The binder covers a patch of strands and a connecting loop on a nuclear transport factor 2 family protein from Pseudomonadota. This surface mixes arginines, small polar residues, glycines and valines, and it includes exposed backbone.

Target sequence: MTAMDFRNLLLLRLEIEALNSEFAYLIDHDQSERVADLFTVDGVYGRSTGGRSVGREAIRNSYSLRKDNGPRTARHIFSNLRLTPLDDGRVGGSCVLTLFAKDGLPPHPADPMVVADYDDIYECGDDGRWRFKERIITWIFVREGASSPLALGAGQEKR

The starting design, a 78-residue minibinder: MRFETLEDLFDKIRELAENGEIDPLDGEEAMDEFSKQDEDGYYEKHEKKERGRDVFQFEYIERDTGKVPFYVPVLIKR

Predicted complex (target, then binder):
């Protein structure tokens, strides 16, 4: 790998980190309706063992359903970003999400609600902007009582 | 296979769970996911591979566009 190739990979990483930071910011600061704009037109968002929303409108609608529960405090913390350029010019990626979330106003106890893996495909549009082509979340650790594998956790007080 | 209503889709999901073709908990989750959609369309079941796994892919299809804005993959038990 040449020095120029290495620098290009660093710039790619920074752009993907900025995208993930924006994803977290929009959700954590009451702008979750804008998250869909971070996806490609035909983007897919969902859980490994659950429903998949296809396209920006479906993704936007999925975040609108979350708004019913009154004030919510959340912080999405991403770590361990790993990127793999793909043969078609897209980029595969994974990272770890540590999610603190509770209904009501802060402060809250400092225990995470979920630790999860994101498995992503990133795509650069004609406008030069990187977006999620696919983002699939797999729950790895779930705080007892936060949600249920039976999708009861996807009810009004859960995702 | 095509289903015109949620109840027809749910009947099929329950049948697959009763027959041991899918985990009953996964079937309940799929039905719950579809219950949350406000939909004017129809449904299909397909058998597909997703990330090296055999799945039933249950799809919602919009009548006016033919688009699939939502789907649920459910692992096939072996």
């Amino acid at each position: 790998m040449t020095a120029m190739d290495f620098r290009n990979l660093l710039l790619l990483r920074l752009e993907i980190e900025a995208l993930n930071s924006e994803f977290a910011y929009l959700i954590d600061h009451d702008q979750s309706e804008r998250v869909a704009d971070l996806f490609t037109v035909d983007g897919v968002y969902g859980r490994s063992t659950g429903g998949r929303s296809v396209g920006r409108e479906a993704i936007r609608n999925s975040y609108s359903l979350r708004k019913d529960n009154g004030p919510r405090t959340a912080r999405h913390i991403f770590s361990n970003l790993r990127l793999t350029p793909l043969d078609d010019g897209r980029v595969g990626g994974s990272c770890v999400l540590t999610l603190f979330a509770k209904d009501g106003l802060p402060p809250h106890p400092a225990d995470p609600m979920v630790v999860a893996d994101y498995d992503d495909i990133y795509e650069c549009g004609d406008d030069g902007r990187w977006r999620f082509k696919e983002r699939i979340i797999t729950w790895i650790f779930v705080r007892e009582g936060a949600s249920s594998p039976l999708a009861l956790g996807a009810g009004q007080e859960k995702r | 296979m095509r289903f015109e209503t949620l109840e027809d889709l749910f009947d099929k999901i329950r049948e697959l769970a009763e027959n041991g073709e899918i985990d009953p908990l996964d079937g309940e989750e799929a039905m719950d996911e579809f219950s949350k959609q406000d939909e004017d369309g129809y449904y299909e079941k397909h058998e597909k591979k997703e990330r090296g796994r055999d799945v039933f892919q249950f799809e919602y299809i919009e009548r006016d566009t033919g688009k699939v804005p939502f789907y649920v993959p459910v692992l096939i038990k072996r």

All structures here are computer models, and every effect on binding is predicted from them rather than measured. Each mutant is compared with the parent, meaning the best design so far.

Binder Y71 lies in a strand, pairs its backbone with target R52 and rests against target R52 and V54. What does Y71I do?

Prediction: The mutation is tolerated, and the parent stays. The binder shifts, but I71 makes the same contacts, suggesting that a branched hydrophobic side chain can stand in for the ring.

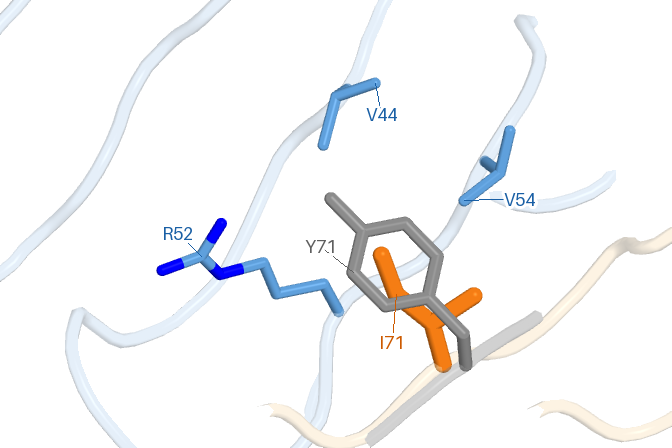
Y71I beside target V44, R52 and V54, with the old side chain gray, the new one orange and target residues blue. The close-ups each come from a single predicted structure, whose polar contacts are dashed; the text goes by what most predictions agree on, which may be fewer bonds.

Binder L25, in the second helix, has no consistent contact with the target. How does L25A fare?

Prediction: It is tolerated, with no gain to carry forward. Alanine makes no lasting contact either, which probably explains the indifference.

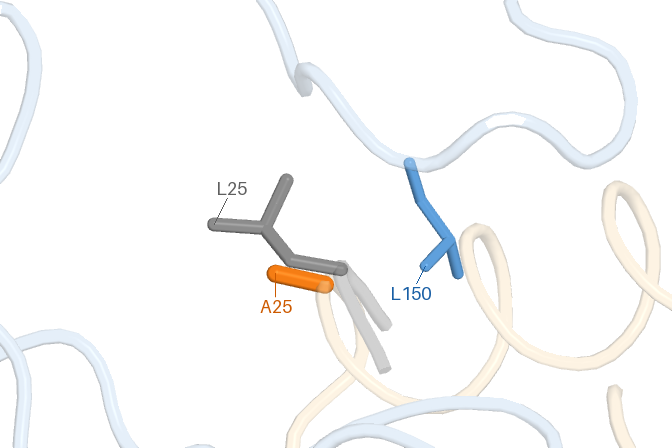
L25A with target L150.

What if Y71D puts a short acid where the binder's tyrosine meets target R52 and V54?

Prediction: This is severely damaging, and no reliable binding arrangement emerges. Despite the nearby arginine, a carboxylate seems a poor substitute for nonpolar packing.

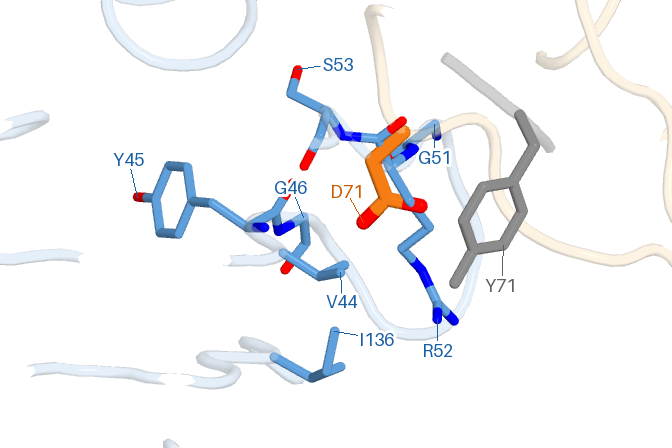
Y71D overlaid on the parent's pose, near target V44, G51, R52 and S53.

How does Y71E, a longer acid, fare in the same spot against target R52 and V54?

Prediction: It too is severely damaging, leaving the binder's placement uncertain. The extra methylene apparently cannot offset a charge beside the target's valine.

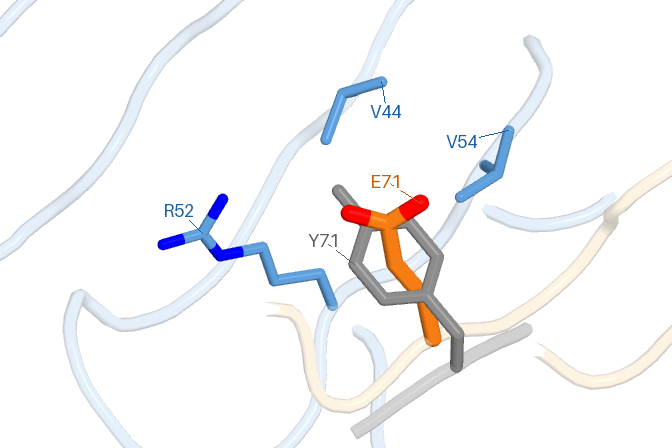
Y71E with target V44, R52 and V54.

Binder R53, in the third strand, sits close to the like charge of target R52. What follows from R53N?

Prediction: The mutation is strongly damaging, and the binder cannot be placed with confidence. The parent's contacts do not explain this, since removing a repulsion would ordinarily help.

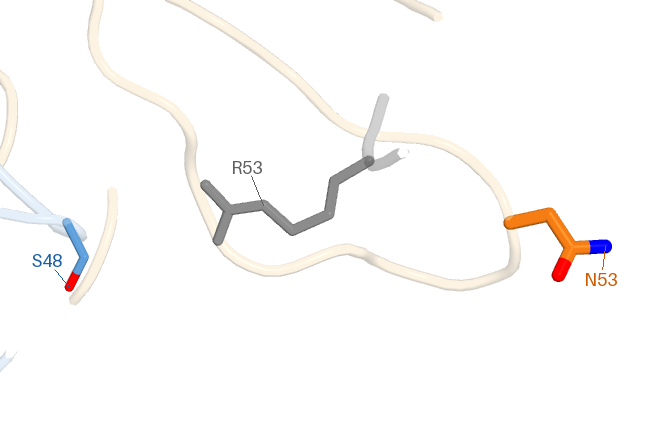
R53N overlaid on the parent's pose, near target S48.

Y71W enlarges the binder ring that lies against target R52 and V54. What is the effect?

Prediction: It is strongly damaging. W71 keeps the old contacts and reaches target V44, while binder R51 gains contacts with target D119, so the contacts alone do not account for the result. The larger ring may simply fit less comfortably.

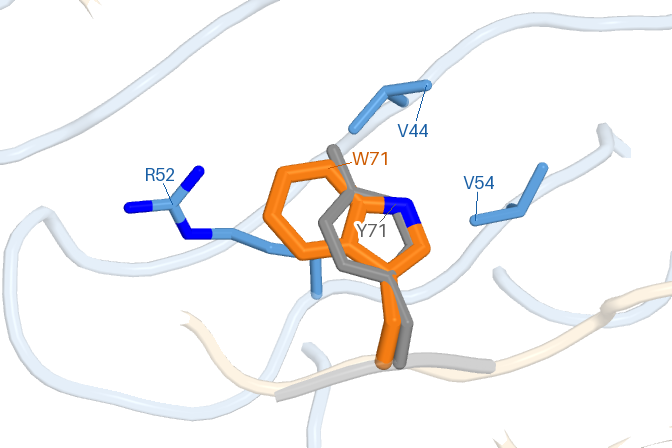
Y71W with target V44, R52 and V54.

Binder E29, in the second helix, forms a salt bridge with target R47. What happens with E29P?

Prediction: The change is severely damaging, and no dependable complex is found. Proline removes the charge and lacks the backbone NH that a helix uses for hydrogen bonding; either could be responsible.

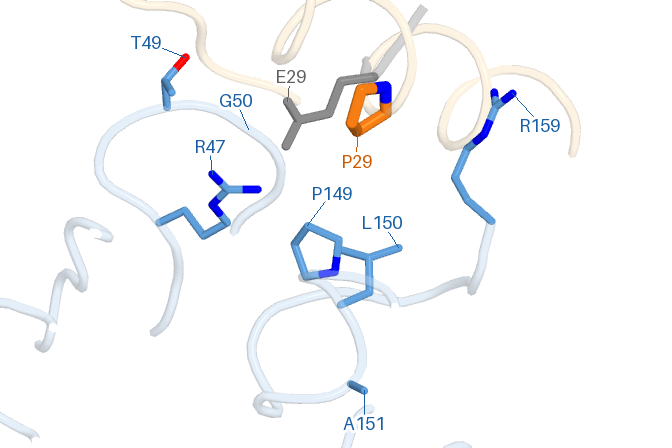
E29P with target residues including R47, T49 and G50.

From the second strand, binder E50 forms a salt bridge with target R52. How does E50N compare?

Prediction: It is strongly damaging, with no convincing placement on the target. A neutral amide cannot form the salt bridge, which suggests that the charge matters.

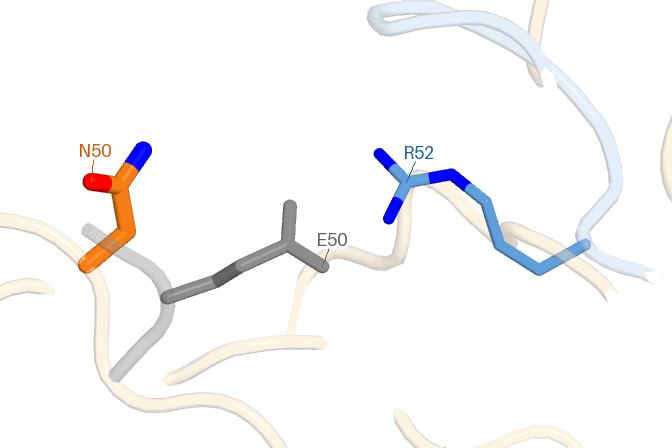
E50N overlaid on the parent's pose, near target R52.

E50D shortens the same binder side chain opposite target R52. What results?

Prediction: The mutation is advantageous, and this mutant becomes the parent. D50 keeps the salt bridge, binder E33 gains a hydrogen bond to the backbone of target G51, and binder R51 now touches target D119 and pairs with its charge. The shorter acid may let neighbouring parts of the binder settle closer.

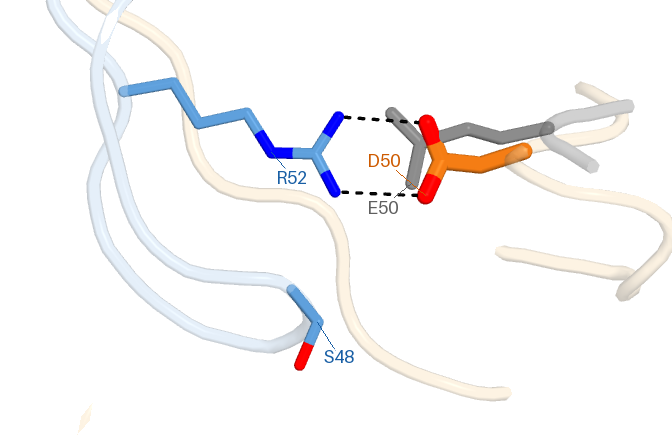
E50D with target S48 and R52.

Binder P69, in a loop, makes a backbone hydrogen bond with target V54. What does P69E change?

Prediction: It is tolerated but not adopted. The bond survives, probably because it needs no particular side chain. Binder R51 loses its packing against target D119 and I136, and binder L75 against target T49, at no evident net cost.

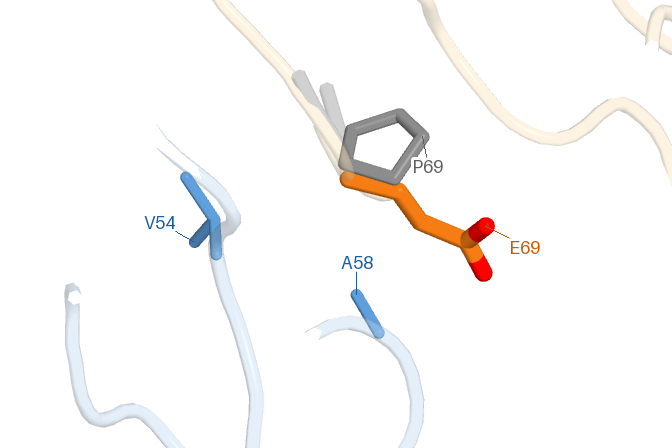
P69E with target V54 and A58.

Binder E33, in the second helix, forms a salt bridge with target R47, touches target G51 and hydrogen-bonds to its backbone. How does E33P fare?

Prediction: This is severely damaging. P33 has no lasting contact, the binder shifts, and its R51 stops packing against target D119. Lost interactions and a disturbed helix are both plausible causes.

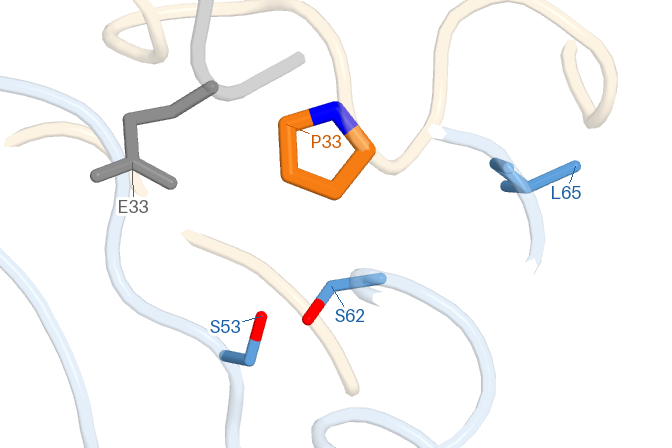
E33P, with the parent overlaid on the mutant's pose, near target S53, S62 and L65.

Further along that helix, binder K36 rests against target Q156. What follows from K36G?

Prediction: The mutation is strongly damaging, and the binding arrangement becomes uncertain. Glycine offers no side chain for packing and may loosen the helix.

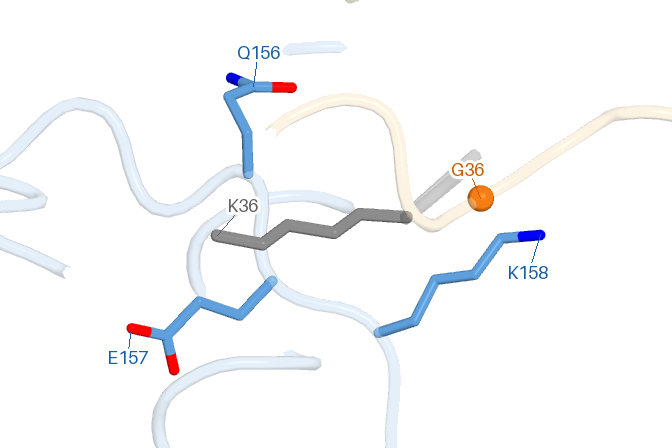
K36G overlaid on the parent's pose, near target Q156, E157 and K158.

What if K36E instead reverses the charge of the binder residue touching target Q156?

Prediction: It is also strongly damaging. E36 has no steady partner, and the binder moves, forming hydrogen bonds from its D26 to target T49 and its F70 to target V54. Meanwhile, binder E33 loses packing against target G51, and binder R51 lets go of target D119. Because glutamate suits helices, loss of the lysine itself may underlie both results here.

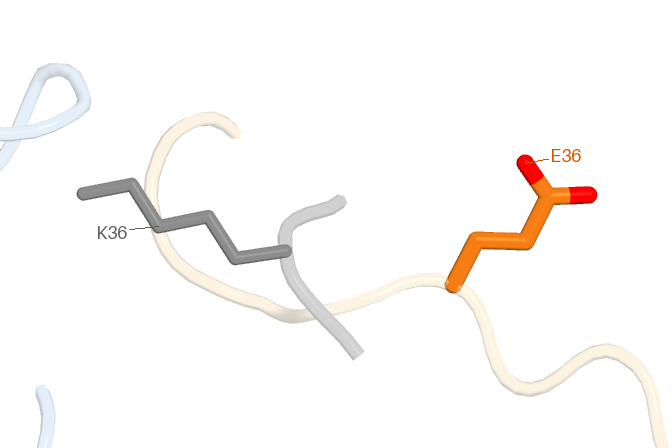
K36E, with the parent overlaid on the mutant's pose and no target residue near enough to draw.

Binder D50 holds the salt bridge to target R52. What is the effect of D50G?

Prediction: It is severely damaging, and no trustworthy pose results. As with asparagine, the missing charge is the likely cause, perhaps compounded by a more flexible strand.

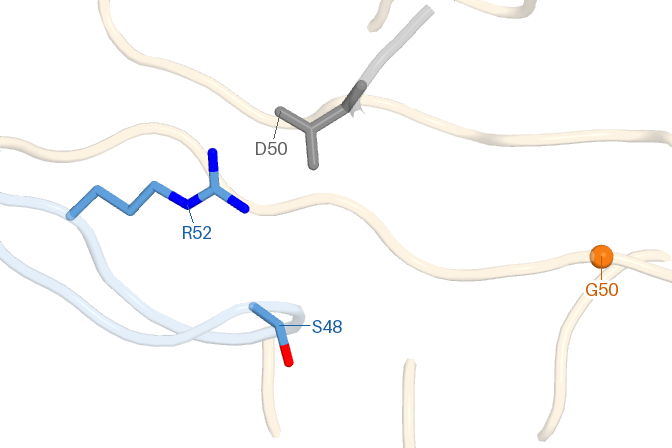
D50G overlaid on the parent's pose, near target S48 and R52.

D50W swaps that binder acid, the partner of target R52, for a large aromatic group. How does it compare?

Prediction: Again the change is severely damaging and the placement doubtful. Tryptophan can stack against arginine, but the variants at this position together point to a need for negative charge.

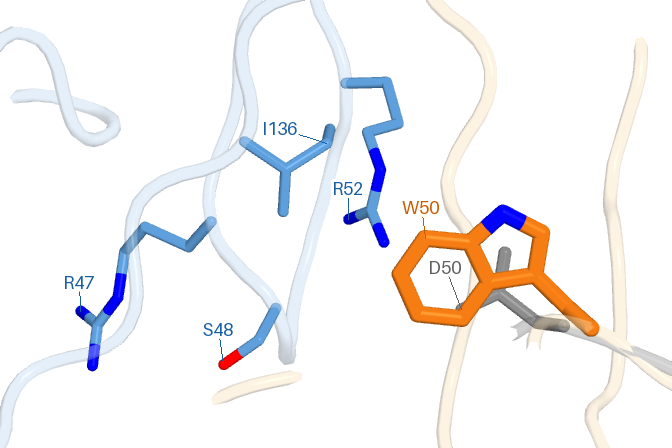
D50W with target R47, S48, R52 and I136.

Binder R51, in a loop near the like charge of target R52, touches target D119 and I136 and forms a salt bridge with D119. What does R51T do?

Prediction: The mutation is damaging, though less so than the last. T51 makes no consistent contact, so arginine's reach and charge pairing seem to outweigh any repulsion.

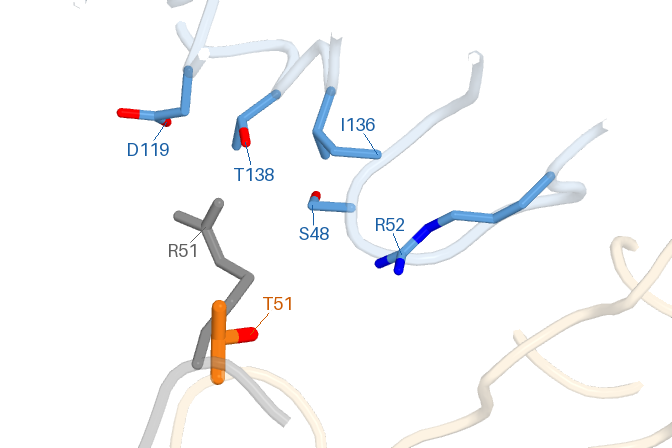
R51T with target R52, D119 and I136 among its neighbours.

Binder L75, in the fourth strand, leans on target T49. What happens with L75P?

Prediction: It is advantageous and joins E50D in the parent. P75 still touches target T49, and binder D26 now does too. Proline often disrupts strands, but here its rigid ring may hold a shape that suits the target's loop.

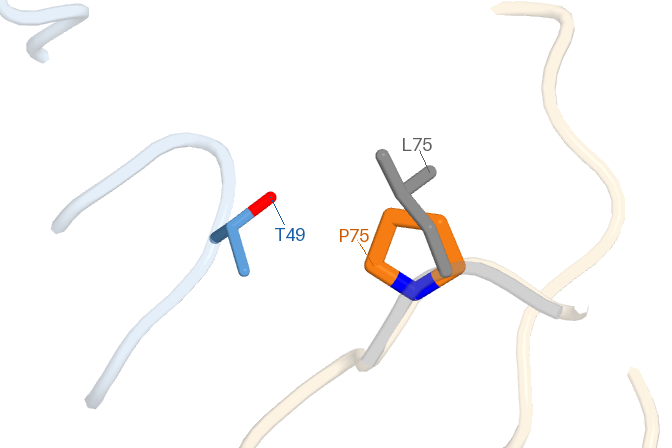
L75P with target T49.

In this parent, binder P69 still bonds to the backbone of target V54. How does P69T fare?

Prediction: The mutation is tolerated, and the parent is unchanged. The bond persists and binder Y71 reaches target V44, while binder D26 and P75 lose touch with target T49, and binder R51 with target I136. Once more, the backbone appears to be what counts at position 69.

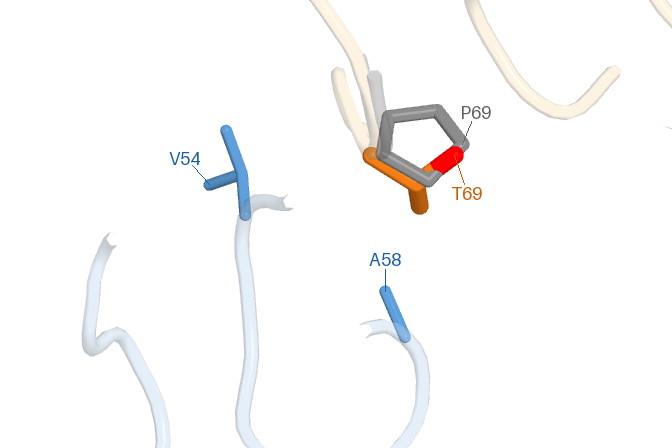
P69T with target V54 and A58.

Binder P73, in the fourth strand, lies against target R52. What results from P73I?

Prediction: This is advantageous, and the mutation is kept. I73 still touches target R52 and adds a backbone hydrogen bond with target G50. Unlike proline, isoleucine has a backbone NH to donate, which probably extends the pairing between the chains. Binder D26 loses its contact with target T49, and binder Y71 loses a hydrogen bond to target R52 while keeping their backbone pairing.

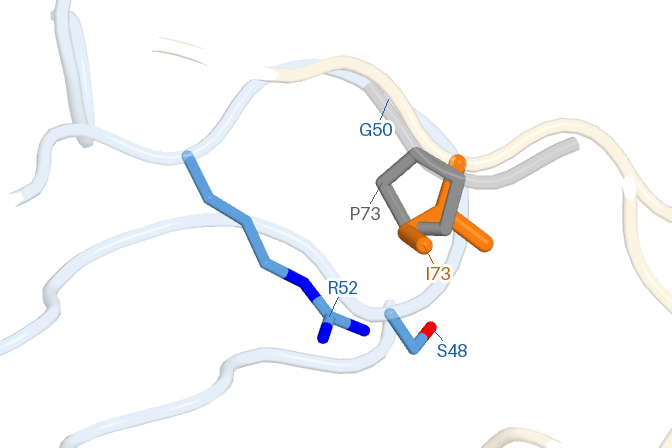
P73I with target S48, G50 and R52.

The best design overall is E50D/P73I/L75P, a combination predicted to be strongly advantageous over the start.

Final sequence: MRFETLEDLFDKIRELAENGEIDPLDGEEAMDEFSKQDEDGYYEKHEKKDRGRDVFQFEYIERDTGKVPFYVIVPIKR

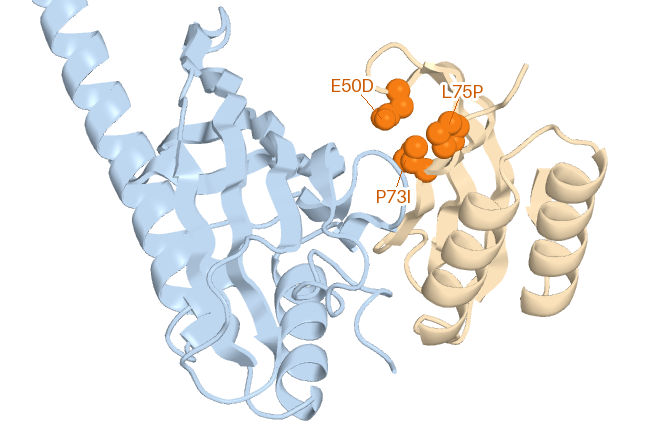
The final complex, with the target pale blue, the binder pale orange and the side chains of E50D/P73I/L75P as orange spheres.

The predictions favor a binder that pairs its backbone with target G50, R52 and V54, here through I73, Y71 and P69. Binder position 69 accepts proline, glutamate or threonine. Position 71 suits tyrosine or isoleucine, position 73 prefers isoleucine to proline, and position 75 prefers proline to leucine against target T49.

Around this backbone pairing, the models favor complementary charges. Binder position 50 calls for an acid facing target R52, preferably aspartate. Binder E29 and E33 meet target R47 from a helix, and binder R51 reaches target D119 and I136. Binder K36 and R53 are also worth keeping, although the reasons are less clear; in the final model, R53 hydrogen-bonds to target S48 and T49.

The binder changes predicted to weaken binding, and so best avoided, are an uncharged residue at 50, an acid or tryptophan at 71, proline at 29 or 33, glycine or glutamate at 36, and a short polar residue in place of the arginine at 51 or 53.